# Shaping a minibinder against EXL6

An arginine sits just before a strand of Arabidopsis thaliana EXORDIUM-like 6 (EXL6), offering a binder both a positive charge and a long side chain to lean on.

Target sequence: REPPSQIPNGTLDLSLLWYGQFTPTQKERVHDFIESLNFDAKEGLDPKVSAWWKVVESYQERFEVKDIYRQKKSNRTVAPRIKVKVVRSYVDEKMKYGKELTMGNGEKLVETAIGNMSKVVPVVLLSAQVRAHGVGFCDGTCQHNALAKIKGQKEPRRYIMVSNPEVECPGECAWPFHTADKGPRGMTYQPASGEVGADALVIQLATGLADLATNPDLTKSLFKSETTPYNDDVKKNHESSSMYIVDPATKCTRVFGSGAFPGFTGRIRVDPITGGAFNSHGINHLKFLIPSIWDPKTKSCWTPM

Starting minibinder, 98 residues: DKITVTVRVTDEGRTKTFKFTVDSPEEMREIMERIREIIEEMNPREVEITIHTSDPELAMKFAMIMVEMFRRMGFTEIYIHYKITNGKLTVEVEGERD

In silico complex, binder last:
Amino acid sequence: REPPSQIPNGTLDLSLLWYGQFTPTQKERVHDFIESLNFDAKEGLDPKVSAWWKVVESYQERFEVKDIYRQKKSNRTVAPRIKVKVVRSYVDEKMKYGKELTMGNGEKLVETAIGNMSKVVPVVLLSAQVRAHGVGFCDGTCQHNALAKIKGQKEPRRYIMVSNPEVECPGECAWPFHTADKGPRGMTYQPASGEVGADALVIQLATGLADLATNPDLTKSLFKSETTPYNDDVKKNHESSSMYIVDPATKCTRVFGSGAFPGFTGRIRVDPITGGAFNSHGINHLKFLIPSIWDPKTKSCWTPM
Amino acid sequence: DKITVTVRVTDEGRTKTFKFTVDSPEEMREIMERIREIIEEMNPREVEITIHTSDPELAMKFAMIMVEMFRRMGFTEIYIHYKITNGKLTVEVEGERD
């Protein structure tokens, strides 16, 4: 049986748990980014962070069954908006479970972030001091989007866990603010905030939020085949019968602008004041570098420029 | 290998193109100074600088120097775009100002 939606009719309530020590810039940057997802004022500068989020919102047309637990009965032609709010921000600087997190300890942090809130999405952010085991960080993964079994609840709960991208595989998870594992050496840009760990954290959180919002139950495939050798012949290979789940932001990994190729971001802008690289604007004219997301309307990775 | 630098300056819809070819990185300082002189003399609103090289570290260093020059000269929109064509790296650095 499908779990209850954690995105009921256009609301995504986040409970942030900051595990370990973070700089003021890291905390402010994450909050500013989240607020920027909702910011679509006409006087704001383009391209907007919210324009990227609108591509995420367009996937709601593909959750017709989830929109109403019975059956779709609407002639909806416009995707509903998803308003994102931080409803709780909890800080554990003392690191209750130490610097080496097991999967079990990680799930206990998720329980703490949830508290007694039935509709929140917990987001666990891990500081540079912390290693999370069993999650796959540094093995192709920079954010962890998963389900946790919560004590006293029948259905598992969706959560996001983000490692510190500047320590635990910076060539993979802090790129392009750190030298890449692939491509020419010395290919780096300055972070617009002035801190690698702040702007790279936004990149990983953006990916996690997008993948959660486009597949909130983690049990459905929104796309098949474009990143897999999916066809009827795939079943001829023994254990290849299961549906391949494709997450729209993960599908566009390392694409930040038009013309991106392995090791290179694509077209980006440079802030003339700070020297920081960016591709979008948020609240207060703040500049962000955000990853692309697959746009189902154009069948390509959407880039701000 | 040869290093080719192309500078396109545009003002009021009119574009002039300057092209430089050098055989070594040591000559790049002179090219950078010449680029500065062109921009100062012509006072263009748009500048596009393209470097073709097989040395990606040189391309990145050159691009960052050009970005810094644009910042000092009051360009308010600055873009970087790396491309690969026939196995060679091309870097475009663009600046726009009012």

That arginine is R267. Beside it, target I268 and V270 form backbone hydrogen bonds with the binder's strand 4, while the binder's helix 2 meets the target loop around M187. All structures and outcomes here are computed predictions about the interface, not measurements. Each step mutates the best binder so far, called the parent.

## 1. V67A, E77W and Y79E

On helix 2, V67 rests on target V270. On strand 4, E77 grazes target R269, and Y79 lies against R267, R269 and M305. What do V67A, E77W and Y79E do?

Predicted binding hardly changes, so the parent stays. E79 adds a salt bridge to R267 and W77 leans on R269, but A67 scarcely reaches V270. Gains and losses may cancel.

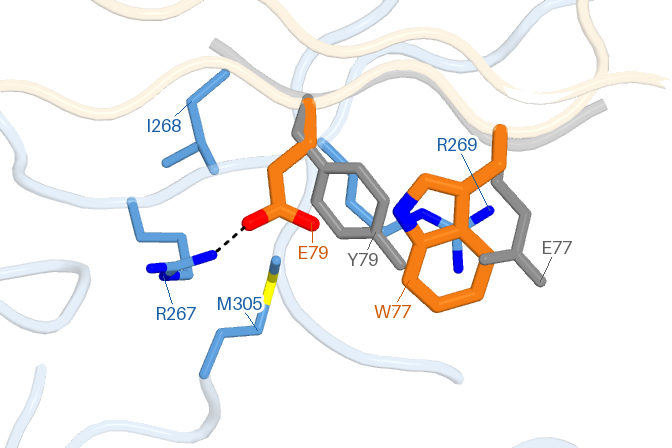
Y79E and E77W, with old side chains gray, new ones orange, and target R267, I268, R269 and M305 blue. Only one of the repeated predictions is pictured each time, with dashes for its possible hydrogen bonds; the text counts only contacts that most of the models share.

## 2. M60F and K61M

M60 on helix 2 touches target G186 and M187, while K61 has no lasting contact. How do M60F and K61M fare?

The pair is predicted to strengthen binding and is carried forward. F60 also reaches target T188 and Y189, while M61 stays clear. The aromatic ring probably covers the loop better, though neither mutation is tested alone.

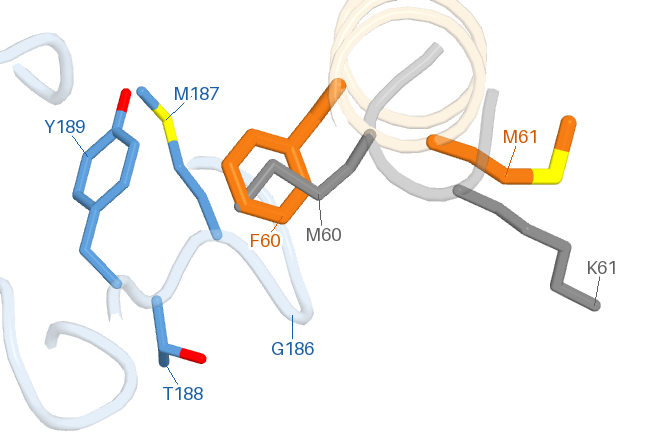
M60F and K61M with target G186, M187, T188 and Y189.

## 3. Y79D

The binder's Y79 lies across target R267, R269 and M305. What happens with the short, acidic replacement Y79D?

The prediction is about level, and the parent stands. D79 forms salt bridges with both arginines but leaves M305, and binder E77 loses its bridge to R269. The new charge pairing seems only to replace what is lost.

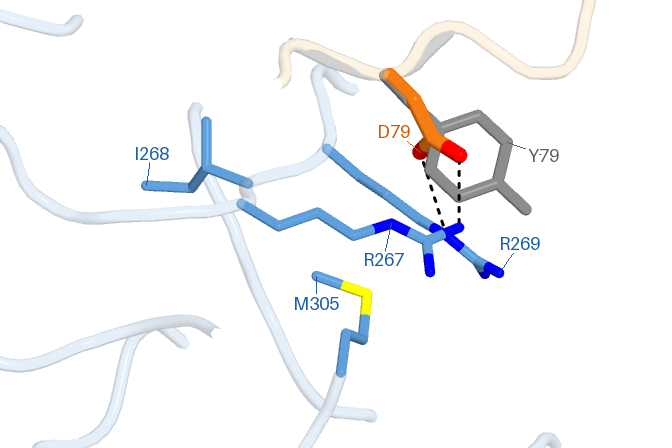
Y79D with target R267, I268, R269 and M305.

## 4. M64L and I65E

On helix 2, M64 brushes target Y189, and I65 has no stable target partner. What follows from M64L and I65E?

Predicted binding is weaker, and both are dropped. L64 grazes target T188 instead, and E65 stays off the target. Branched leucine may reach Y189 less easily than flexible methionine, but the new charge could also matter.

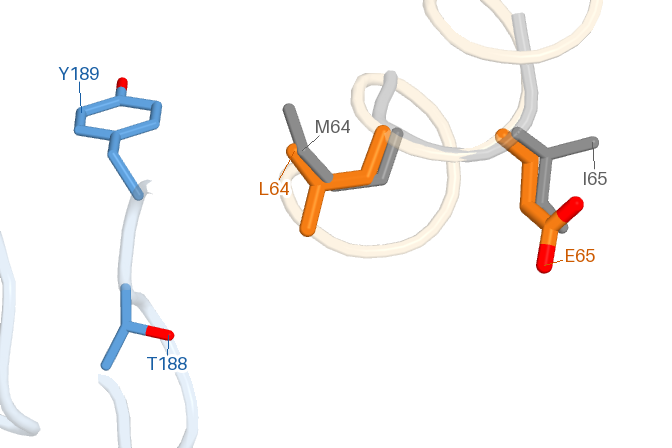
M64L and I65E with target T188 and Y189.

## 5. I80V and H81W

On strand 4, I80 pairs with the backbone of target I268 and touches V270. Its neighbour H81 hydrogen-bonds to the backbone of target S258 and contacts G266 and R267. Do I80V and H81W shift the balance?

Expected affinity is much the same, so neither is kept. Both hydrogen bonds survive. W81 rests on S258 and R267, perhaps offsetting the shorter V80's loss of V270.

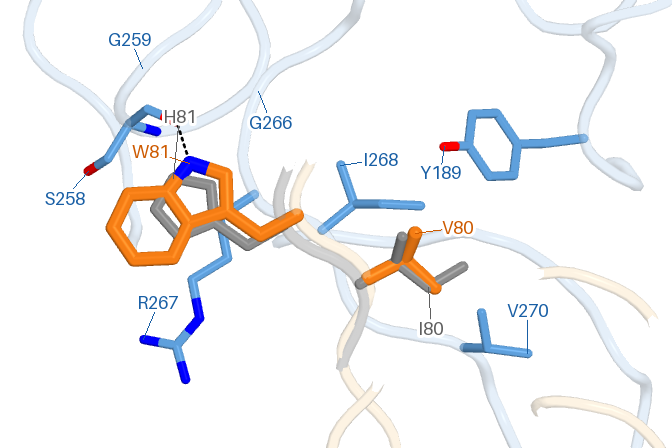
H81W and I80V with target Y189, S258, G259, G266, R267, I268 and V270.

## 6. F60M and V67A

Binder F60 spans the target loop from G186 to Y189, and V67 meets target V270. Where do F60M and V67A leave the design?

It comes out behind in the prediction and is set aside. M60 holds only M187, and A67 just skims V270. Thinner packing at both helix positions is a plausible cause.

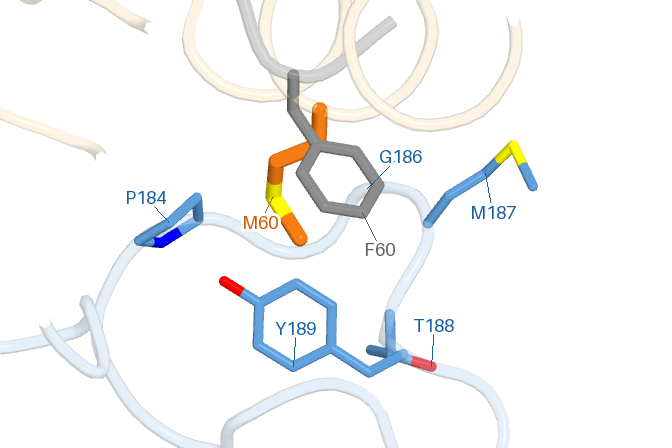
F60M with target P184, G186, M187, T188 and Y189.

## 7. M61K and Y82I

Binder M61 has no regular contact, whereas Y82 on strand 4 touches target M187, F261 and F264. What comes of M61K and Y82I?

Together they are expected to enhance affinity, and both join the parent. I82 retains only F264, and the restored K61 stays clear of the target. The contacts do not explain this gain.

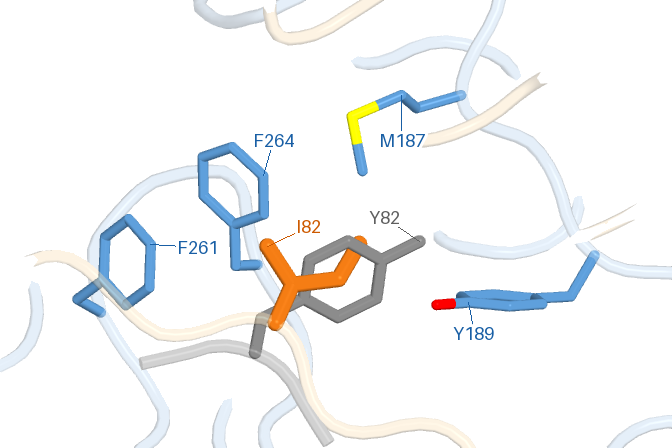
Y82I with target M187, Y189, F261 and F264.

## 8. V67W and H81N

Binder V67 sits against target V270, while H81 engages target S258, G266 and R267. How does the design respond to V67W and H81N?

The result is a large predicted loss, and the parent remains. The binder cannot be placed reliably, so its new contacts are unknown. Tryptophan may be too bulky beside V270, though a cost from H81N cannot be excluded.

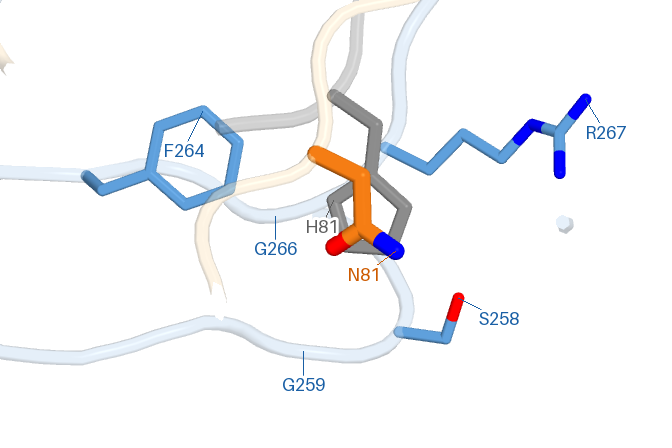
H81N with target S258, G259, F264, G266 and R267.

## 9. F60M and K61M

In this parent, F60 covers target M187, T188 and Y189, and K61 lacks a steady partner. What is the effect of F60M and K61M?

The prediction is close to a tie, leaving the parent in place. M60 touches M187 and Y189, and M61 brushes M187. Unlike in step 6, M60 reaches Y189, which may be why it is tolerated here.

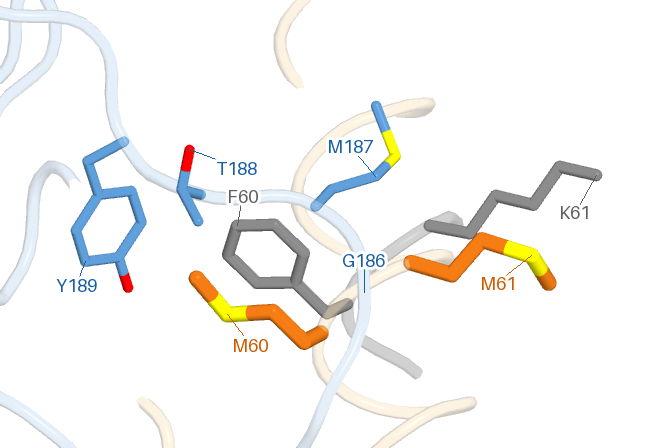
F60M and K61M with target G186, M187, T188 and Y189.

## 10. I65E and V67A

On helix 2, I65 makes no persistent target contact, and V67 leans on target V270. What do I65E and V67A do together?

They bring a slight predicted gain and are carried forward. E65 stays off the target and A67 hardly meets V270, but binder R71 adds a hydrogen bond to the backbone of target D271, and I80 settles against target I268. Alanine may let its neighbours move closer, though steps 1 and 6 suggest that any benefit depends on context.

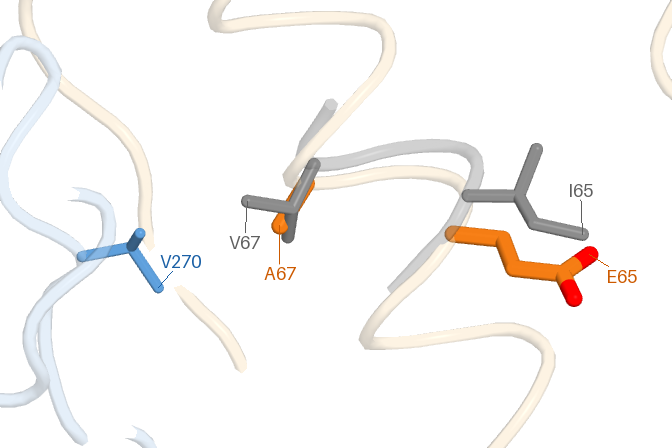
V67A and I65E with target V270.

## 11. M64L, E77W and Y79E

Binder M64 now rests on target Y189, E77 forms a salt bridge with R269, and Y79 covers R267, R269 and M305. How do M64L, E77W and Y79E compare?

Predicted binding is about equal, so the parent is retained. L64 keeps Y189 and W77 lies on R269. E79 bridges to R267 while binder E94 loses its own bridge there, suggesting that one acid simply displaces another.

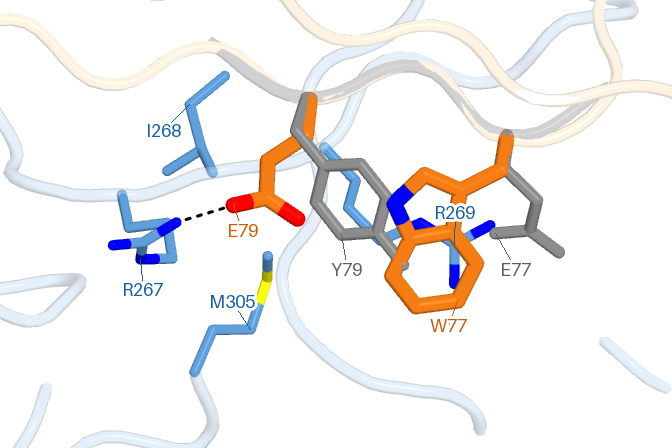
Y79E and E77W with target R267, I268, R269 and M305.

## 12. K61M, E77W and Y79E

Binder K61 has no lasting contact, E77 pairs with target R269, and Y79 touches both arginines and M305. What if E77W and Y79E come with K61M?

There is little predicted change, and none is adopted. M61 stays clear, and W77 trades the salt bridge for packing. E79 again bridges to R267 as E94 lets go, apparently another even exchange.

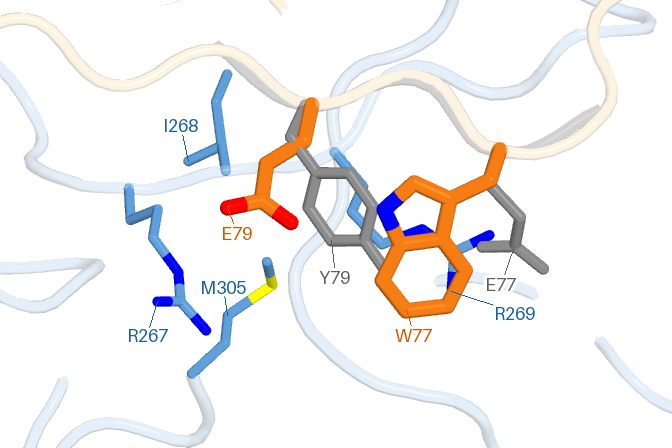
Y79E and E77W beside target R267, I268, R269 and M305.

## 13. F60M and M64L

Binder F60 lies along target M187, T188 and Y189, with M64 also on Y189. What results from F60M and M64L?

Modelled affinity holds roughly steady, and the parent continues. M60 meets target P184, Y189 and F264, while L64 covers M187, T188 and Y189. Leucine seems to take over the surface that the ring vacates.

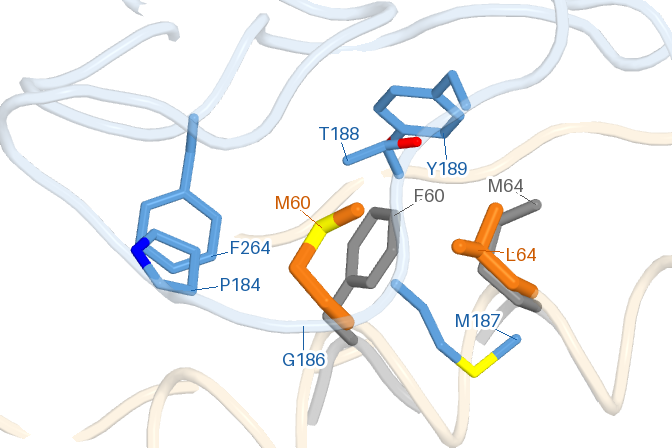
F60M and M64L with target P184, G186, M187, T188, Y189 and F264.

## 14. M64L and A67V

Binder M64 contacts target Y189, and A67 only skims target V270. How do M64L and A67V turn out?

They are expected to reduce affinity and are discarded. V67 regains V270, but the R71 and I80 contacts added in step 10 disappear, and L64 merely grazes target T188. Leaving Y189 may matter: designs with L64 hold level when it touches Y189 and fall behind when it does not.

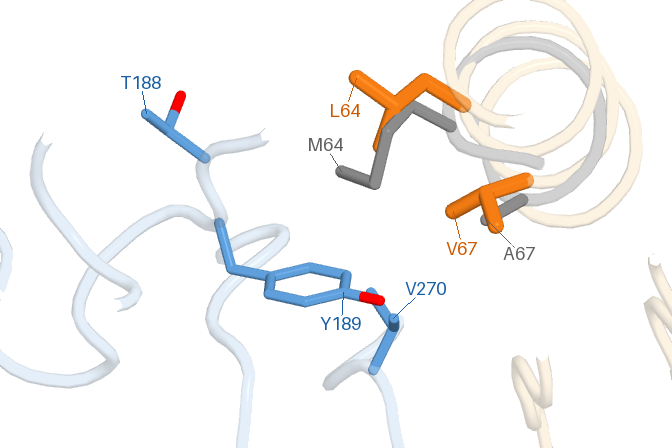
M64L and A67V with target T188, Y189 and V270.

## What EXL6 wants from a binder

The best design comes from step 10. It carries M60F, I65E, V67A and Y82I, and its predicted binding is far stronger than the starting design's, with a confidently modelled interface.

Final sequence: DKITVTVRVTDEGRTKTFKFTVDSPEEMREIMERIREIIEEMNPREVEITIHTSDPELAFKFAMEMAEMFRRMGFTEIYIHIKITNGKLTVEVEGERD

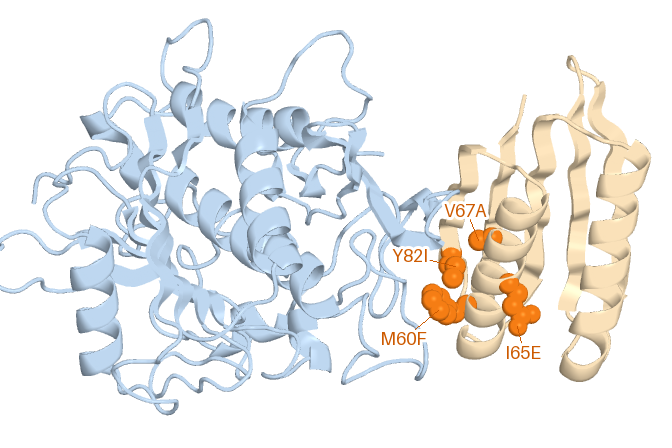
The final complex, with the target pale blue, the binder pale orange, and side chains that differ from the start as orange spheres.

The predictions favor a binder strand whose I78 and I80 pair with the backbone of target V270 and I268. Around this pairing, binder acids E77 and E94 meet target R269 and R267, Y79 lies across both arginines, and H81 and R71 donate hydrogen bonds to the target backbone. Aliphatic binder residues I82, I84 and L89 cover target F264 and F261.

On helix 2, the predictions favor hydrophobic side chains at 60 and 64 that reach target Y189, as phenylalanine and methionine do, and a small residue at 67 alongside E65. These preferences are inferred from combined mutations. An acid at binder position 79 brings no predicted advantage. The changes to avoid are those that pull the helix's side chains off Y189, and the combination of a bulky residue at 67 with asparagine at 81.